Editing a minibinder against a Lactobacillus delbrueckii cupin protein

The surface this binder covers, on a cupin domain-containing protein from Lactobacillus delbrueckii, consists mostly of strands and loops. It offers a tryptophan, a patch of small and aliphatic side chains, and a charged region rich in arginine and lysine.

Target sequence: MPIAYEEIDNLARLPFKFFKRSNYAPKAPTHWHTGIEIDYLVSGEDFKVVIAGQTHHYNSGDIWAIDRSQIHAATGHKNRYYYVMGLIIDNNFLEKEYPSSKNWRIKMDHISRDTASYRQLRKNLITIAELVDQPISDSIRFLILSEFFQMIALIDSEYTEKNCRHNAAKPIFG

Starting binder, with 71 residues and three helices: EELTIDEIKAEAKKAAQKEAEKTVALLGKDDDDYVDADDQMKEFNENLEKYFNDDGDFEDFIYYFLRRRRR

Computed backbone of the complex, before any changes:
């Protein structure tokens, strides 16, 4: 797996990569990937994440997002325990199923953690984490997809800057 | 005035390298055990070149990365 770039793996016929990790001093090297990443710090304090050149310090209960192709890295304190999980959306799937998502600019604010949508995102991620521990039968796969599509709906309705784009045709590329 | 595709690729790579250098520095600022910045940047730069030359998907990187750095 390249340190600077990570491809999305769909081995379980899912339109996303899912990971969870419990360890001391977790580190993610500086890298990027195309897909949007949603992460949840289940337990641990002062988890440091640098996203797009800005330092963030997250605590237990926090969810954050890494937008498409944002350069990021993370580190925890060497003597602290962390349990973190994350979901990286397959961008080709997302743009095929929801073409207007190409205009998303993901915005997730730590201050908004007391909202119903924020609590629902935690619940979606926890439920997926539990389901992927089982053999992924067709019915389990559909249960996982149900949670995932609810997350997509929440991102679209609550965690995007929808009014920032008036011209979809960009002269920079094309 | 339009940039060529090669000029856009060069701009994107240079900007990505700069942001990665900042990211590596910020991670190592308070963590003495993390600092092997030269090795991290070597790996980052090698993968960036491979991605832009071998994968053919650099268009998504250019679109999403550059639009966030420009207003």
């Amino acid at each position: 797996m390249p340190i600077a770039y990570e491809e999305i793996d769909n081995l379980a016929r899912l339109p996303f990569k899912f990971f969870k990790r419990s360890n001391y001093a977790p580190k993610a090297p500086t890298h990027w990937h195309t897909g949007i990443e949603i992460d949840y710090l289940v337990s641990g304090e002062d988890f440091k994440v640098v996203i797009a050149g800005q330092t963030h310090h997250y605590n237990s209960g926090d969810i954050w997002a890494i937008d498409r192709s944002q350069i990021h890295a993370a580190t925890g304190h060497k003597n602290r325990y962390y349990y973190v999980m994350g979901l990286i959306i397959d961008n080709n799937f997302l743009e095929k199923e929801y073409p207007s998502s190409k205009n998303w600019r993901i915005k997730m604010d730590h201050i908004s953690r007391d909202t119903a949508s924020y609590r629902q995102l935690r619940k979606n991620l926890i439920t997926i984490a539990e389901l992927v521990d089982q053999p992924i039968s067709d019915s389990i796969r559909f249960l996982i997809l149900s949670e995932f599509f609810q997350m997509i709906a929440l991102i679209d309705s609550e965690y995007t800057e929808k009014n920032c784009r008036h011209n979809a045709a960009k002269p920079i590329f094309g | 005035e339009e940039l060529t595709i090669d000029e856009i690729k060069a701009e994107a790579k240079k900007a990505a390298q700069k942001e990665a250098e900042k990211t590596v520095a910020l991670l190592g600022k308070d963590d003495d055990d993390y600092v092997d910045a030269d090795d991290q940047m070597k790996e980052f730069n090698e993968n960036l070149e491979k991605y832009f030359n071998d994968d053919g998907d650099f268009e998504d990187f250019i679109y999403y990365f550059l639009r966030r750095r420009r207003r």

Binder helix 1 lies across target Val50, Gly53 and Ile71. Helix 2 covers target Thr30 to Trp32, and helix 3 reaches toward target Arg68, Glu95, Lys102 and Arg105. Every structure and binding effect described here is computed rather than measured. Each design edits the baseline, meaning the best binder so far, and residues belong to the binder unless labelled as the target's.

1. Isoleucine 5 to valine, alanine 20 to valine and arginine 68 to lysine: predicted affinity falls. Val20 fits more closely against target Thr30 and Ile71, and position 5 stays off the interface. Lys68, however, loses arginine's hydrogen bonds to the backbone of target Arg68 and Ser69. Its amine may be a poor substitute for the broader guanidinium group, though the edits are not tested separately.

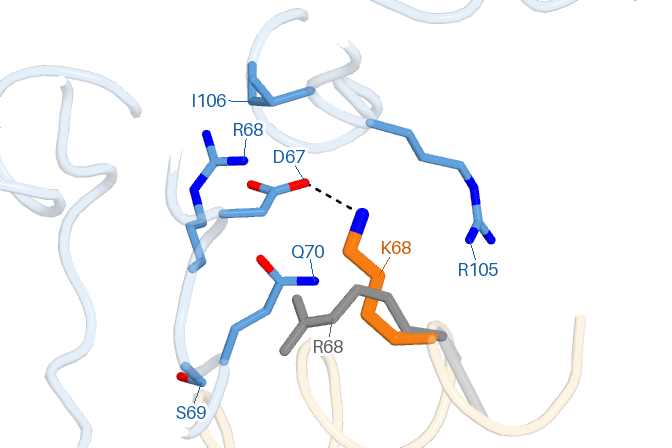
Arginine 68 to lysine near target Arg68, Ser69, Gln70 and Arg105, with the old side chain gray, the new one orange and target residues blue. The close-ups each come from a single predicted structure, whose polar contacts are dashed; the discussion ignores those that don't recur across predictions.

2. Isoleucine 5 to valine, alanine 20 to tyrosine and threonine 23 to asparagine give a large predicted loss. Asn23 gains hydrogen bonds to the backbone of target Gly53 and Ile71 but leaves target Thr30, where Tyr20 now rests. A bulky ring and a polar amide may suit this largely nonpolar patch poorly.

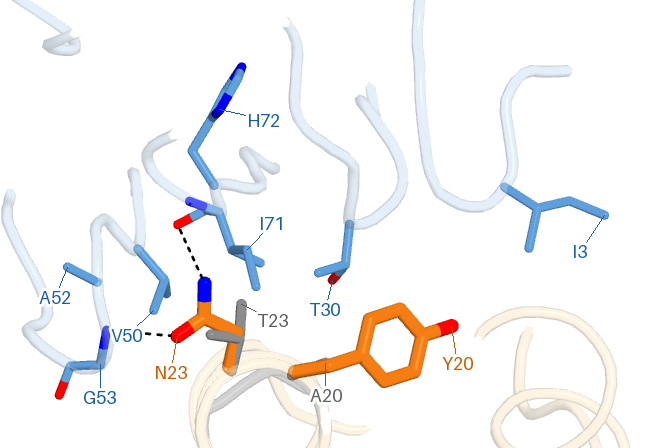
Threonine 23 to asparagine and alanine 20 to tyrosine, with target Thr30, Val50, Gly53 and Ile71.

3. Threonine 23 to valine, glutamate 43 to methionine and phenylalanine 61 to serine leave predicted affinity about level. Val23 adds contact with target Ala52, Ile71 and His72, while Met43 only grazes the surface. Ser61 trades aromatic packing for hydrogen bonds to target Trp32, Thr34 and Ser69, and Asp31 loses its salt bridge to target Lys27. Gains and losses may cancel, and the starting binder remains the baseline.

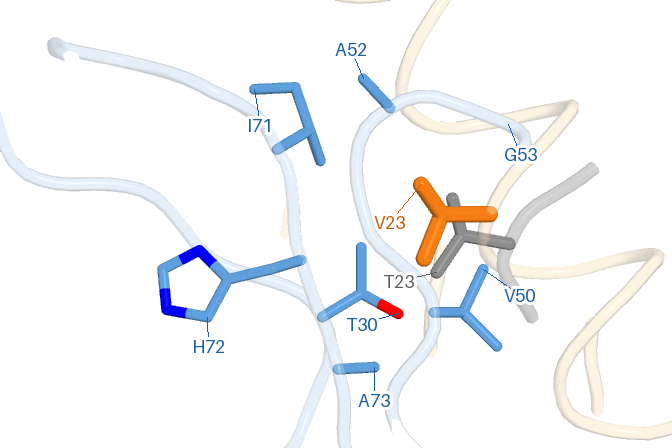
Threonine 23 to valine among target Thr30, Val50, Ala52, Ile71 and His72.

4. With tyrosine 51 to glutamine, aspartate 57 to valine and aspartate 60 to isoleucine, the design comes out ahead in the prediction. Where tyrosine simply rested against target Trp32, Gln51 adds hydrogen bonds to its backbone and side chain. Position 57, previously without a stable contact, now meets target Trp32 and Thr34, and Ile60 keeps the contact with that threonine. Phe52 also joins the tryptophan. Replacing two carboxylates with nonpolar groups plausibly makes this surface easier to bury. All three edits enter the baseline.

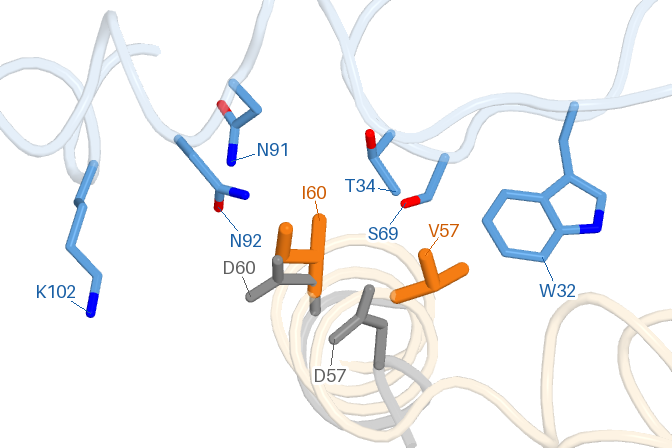
Aspartate 60 to isoleucine and aspartate 57 to valine, beside target Trp32, Thr34 and Ser69.

5. Alanine 16 to glycine, phenylalanine 44 to tyrosine and valine 57 to alanine are strongly disfavored by the calculation. Ala57 scarcely reaches target Trp32 and Thr34. Tyr44 keeps phenylalanine's partners, but its hydroxyl may be costly to bury. Gly16, like alanine, only brushes target Ile71, and it may destabilize helix 1.

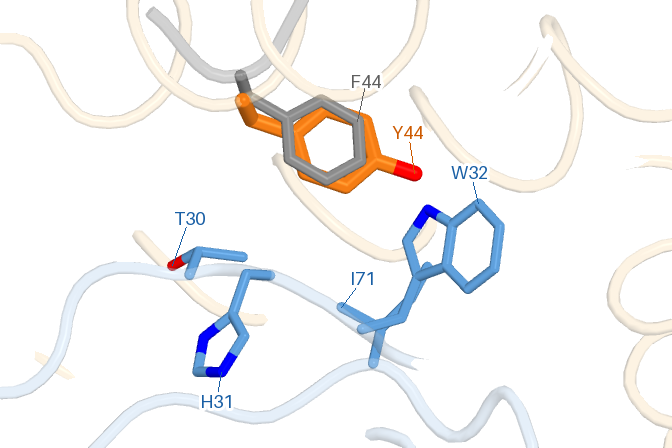
Phenylalanine 44 to tyrosine, with target Thr30, His31, Trp32 and Ile71.

6. After leucine 26 to phenylalanine, phenylalanine 44 to isoleucine and arginine 67 to threonine, predicted affinity falls sharply. In the baseline, Leu26 covers target Val50, Phe44 spans target Thr30 to Trp32 and Ile71, and Arg67 bonds to the backbone of target Lys102 and Trp104. The edited binder cannot be placed reliably, so there are no new contacts to explain the result.

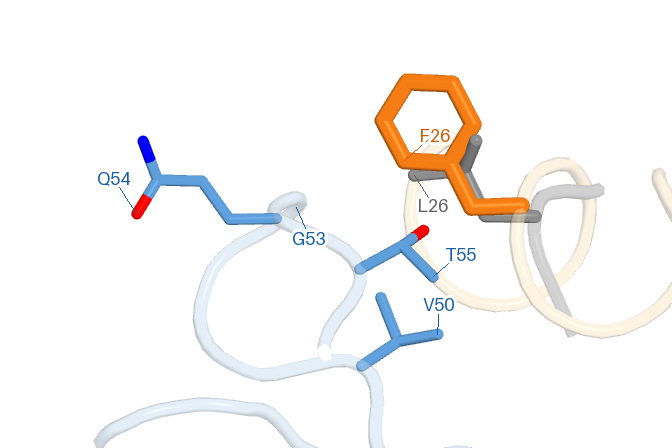
Leucine 26 to phenylalanine, with target Val50, Gly53, Gln54 and Thr55.

7. Valine 24 to threonine, leucine 26 to phenylalanine and glutamine 51 to asparagine put the design far behind in the prediction. Thr24 gains a hydrogen bond to target Thr30, and Phe26 keeps leucine's contacts. Asn51 loses the hydrogen bonds to target Trp32, probably because it is one methylene shorter, and Val57 slips off target Thr34.

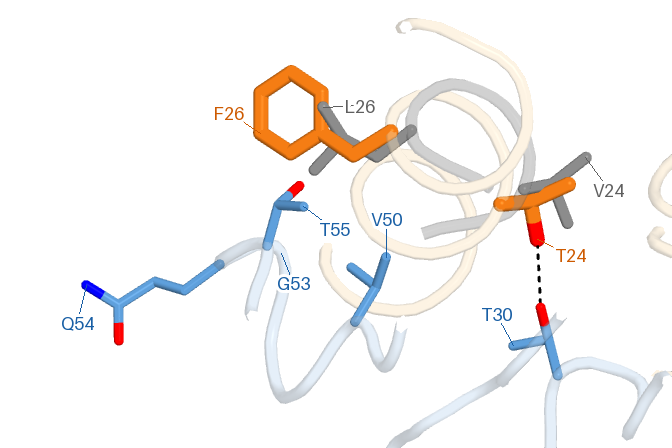
Leucine 26 to phenylalanine and valine 24 to threonine, near target Thr30, Val50 and Gly53.

8. Aspartate 33 to glutamine, glutamine 51 to leucine and tyrosine 63 to glutamine bring a large predicted loss. Gln33, in a loop, engages target His77 and the backbone of target Lys78, while Gln63 largely gives up tyrosine's contact with target Lys102. Leu51 still touches target Trp32 but has no amide to bond with it, suggesting that packing alone achieves less here.

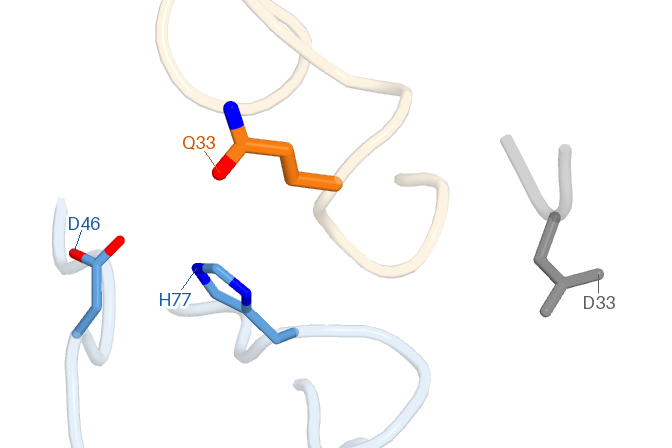
Aspartate 33 to glutamine near target Asp46 and His77, with the old binder overlaid on the new pose.

9. With asparagine 47 to arginine, tyrosine 63 to arginine and arginine 67 to leucine, predicted affinity rises. Arg47 makes a new contact with target His31. Arg63 forms a salt bridge with target Glu95, although it sits near target Lys102. Leu67 makes no lasting contact, but removes a positive charge from beside target Arg68 and Arg105. The binder's Arg68 switches partners, pairing with target Asp67 and taking over the backbone bonds to target Lys102 and Trp104. Better placement of charge is a plausible cause, and all three edits are carried forward.

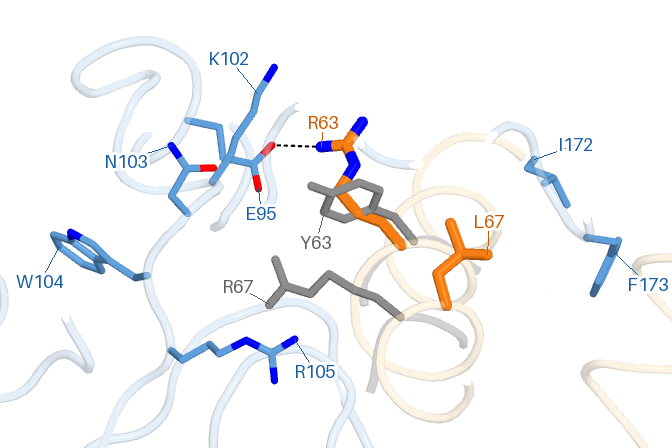
Arginine 67 to leucine and tyrosine 63 to arginine, with target Glu95, Lys102, Trp104 and Arg105.

10. Lysine 22 to glutamine, leucine 27 to tyrosine and arginine 47 to glutamate: predicted affinity falls steeply. Gln22 lets go of target Gly53 and Glu47 of target His31, while Tyr27 extends leucine's packing to target Ala28. Gln51 and Ile60 also lose backbone-mediated hydrogen bonds to target Trp32 and Ser69, respectively, so the edits may disturb how the whole binder sits.

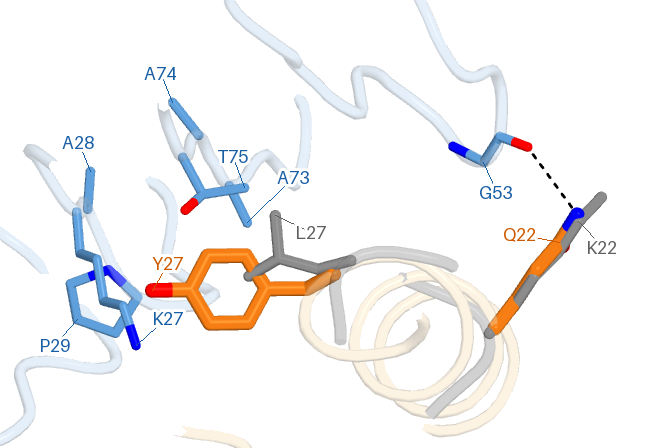
Leucine 27 to tyrosine and lysine 22 to glutamine, near target Ala28, Gly53 and Ala73 to Thr75.

11. Glutamate 19 to threonine, leucine 26 to glutamine and isoleucine 60 to valine make little difference to the prediction. Thr19 still lies against target Ala52 and Ile71, and Val60 preserves isoleucine's contacts. Gln26 stays on target Val50 and adds a hydrogen bond to target Thr55. These positions appear to allow some variety, but the baseline is unchanged.

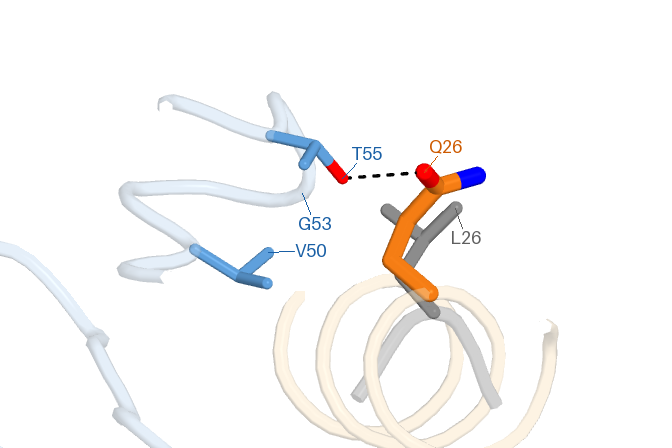
Leucine 26 to glutamine beside target Val50, Gly53 and Thr55.

12. Leucine 27 to threonine, aspartate 33 to glutamate and arginine 47 to histidine roughly tie with the baseline in the calculation. Thr27 keeps the backbone bond to target Lys48 and rests on target Val50 and Ala73. Glu33 loses the salt bridge to target Lys78, and His47 leaves target His31, suggesting that neither contact is essential. The edits are not kept.

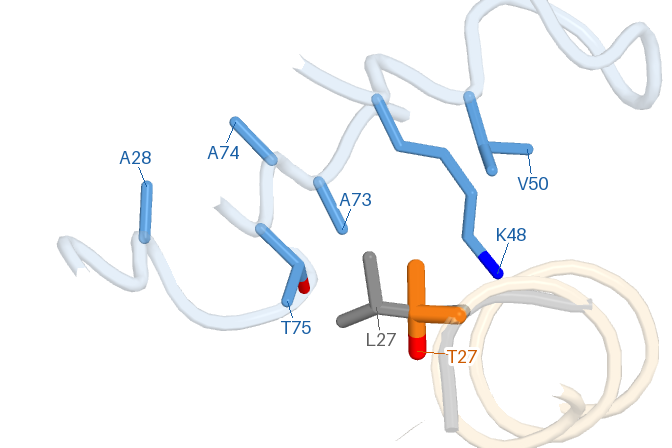
Leucine 27 to threonine, with target Lys48, Val50 and Ala73 to Thr75.

13. Alanine 16 to leucine, phenylalanine 44 to glutamate and leucine 67 to methionine produce a large predicted loss. Leu16 gains packing against target Trp32 and Ile71, and position 67 remains free. Glu44 abandons all of the ring's contacts and merely skims target Pro29. Putting a charge in place of a well-packed aromatic group is the likeliest cause.

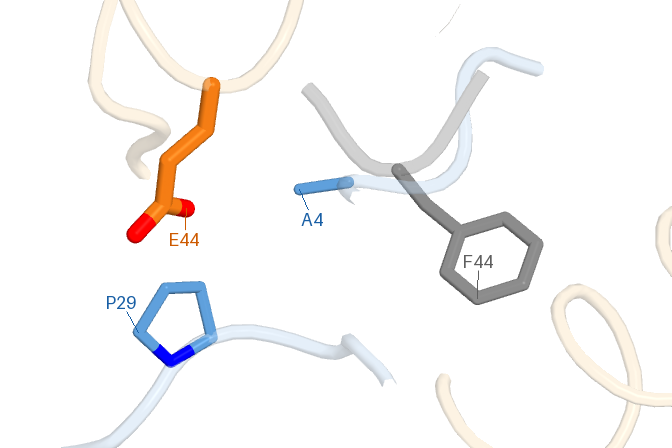
Phenylalanine 44 to glutamate near target Ala4 and Pro29, with the old binder overlaid on the new pose.

14. The combination of leucine 27 to threonine, phenylalanine 61 to arginine and arginine 68 to valine is heavily disfavored by the calculation. Val68 loses arginine's salt bridge and hydrogen bonds. Arg61 bonds to the backbone of target Ser69, but the binder shifts, and Leu48 and Phe52 come away from target Trp32. Thr27, now touching only target Val50, is tolerated in design 12, which points toward the other two edits.

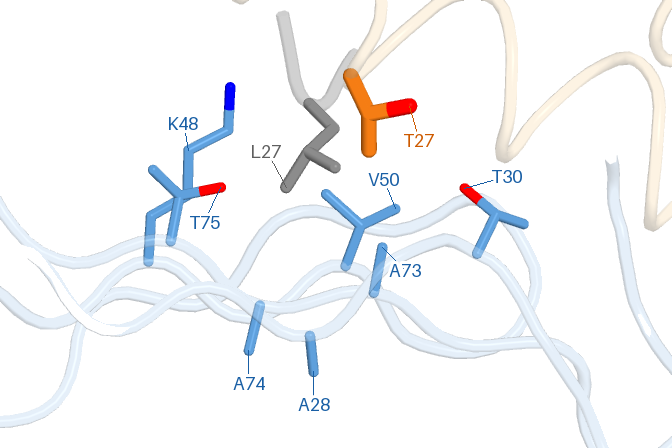
Leucine 27 to threonine among target Thr30, Lys48, Val50 and Ala73.

15. With glutamine 51 to lysine, phenylalanine 61 to tyrosine and arginine 68 to glutamate, the design comes out far behind in the prediction. Lys51 touches target Trp32 without glutamine's hydrogen bonds, Tyr61 and Glu68 hold no stable contact, and the binder shifts. Although target Arg68 and Arg105 might seem to invite an acid, glutamate cannot donate arginine's hydrogen bonds and may be repelled by target Asp67.

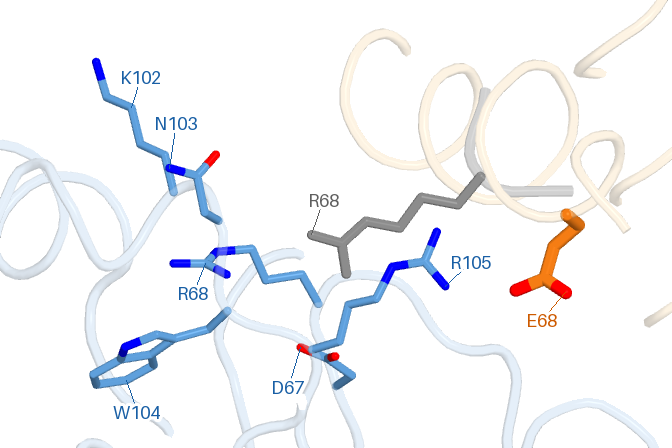
Arginine 68 to glutamate, with target Asp67, Arg68, Lys102, Trp104 and Arg105.

The best binder overall is design 9, with a large predicted gain over the start. It carries asparagine 47 to arginine, tyrosine 51 to glutamine, aspartate 57 to valine, aspartate 60 to isoleucine, tyrosine 63 to arginine and arginine 67 to leucine, and its interface is modelled with confidence.

Final sequence: EELTIDEIKAEAKKAAQKEAEKTVALLGKDDDDYVDADDQMKEFNERLEKQFNDDGVFEIFIRYFLLRRRR

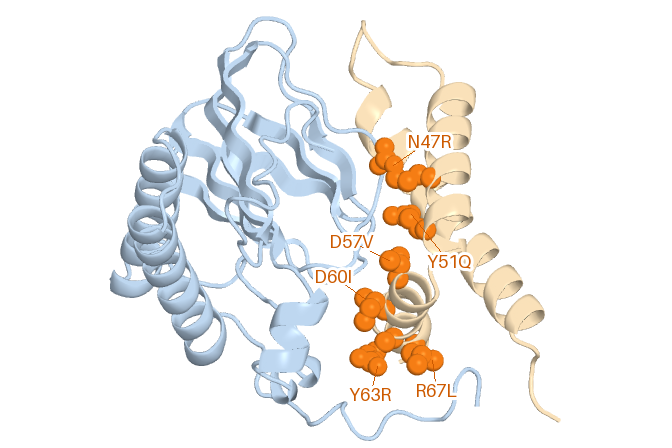
The whole final complex, with the target pale blue, the binder pale orange and side chains that differ from the start as orange spheres.

Because the edits come in groups, the preferences of single positions are inferences. Above all, the predictions favor enclosing target Trp32, with phenylalanine at 44, glutamine at 51 for hydrogen bonding, and nonpolar support from Leu48, Phe52, Val57 and Phe61. Isoleucine or valine at 60 suits target Thr34. Along helix 1, they favor modestly sized side chains over the patch around target Val50: threonine or valine at 23, leucine or glutamine at 26, and leucine or threonine at 27. In the charged region, they favor arginines at 63 and 68, paired with target Glu95 and Asp67, alongside an uncharged residue at 67.

The calculation disfavors every design that replaces Phe44, Gln51 or the binder's Arg68, even with a close relative. It also disfavors those with aromatic rings at 20, 26 or 27, alanine at 57, or arginine or tyrosine at 61. New contacts from the loop around position 33 do not rescue predicted affinity when the fit around target Trp32 is disrupted.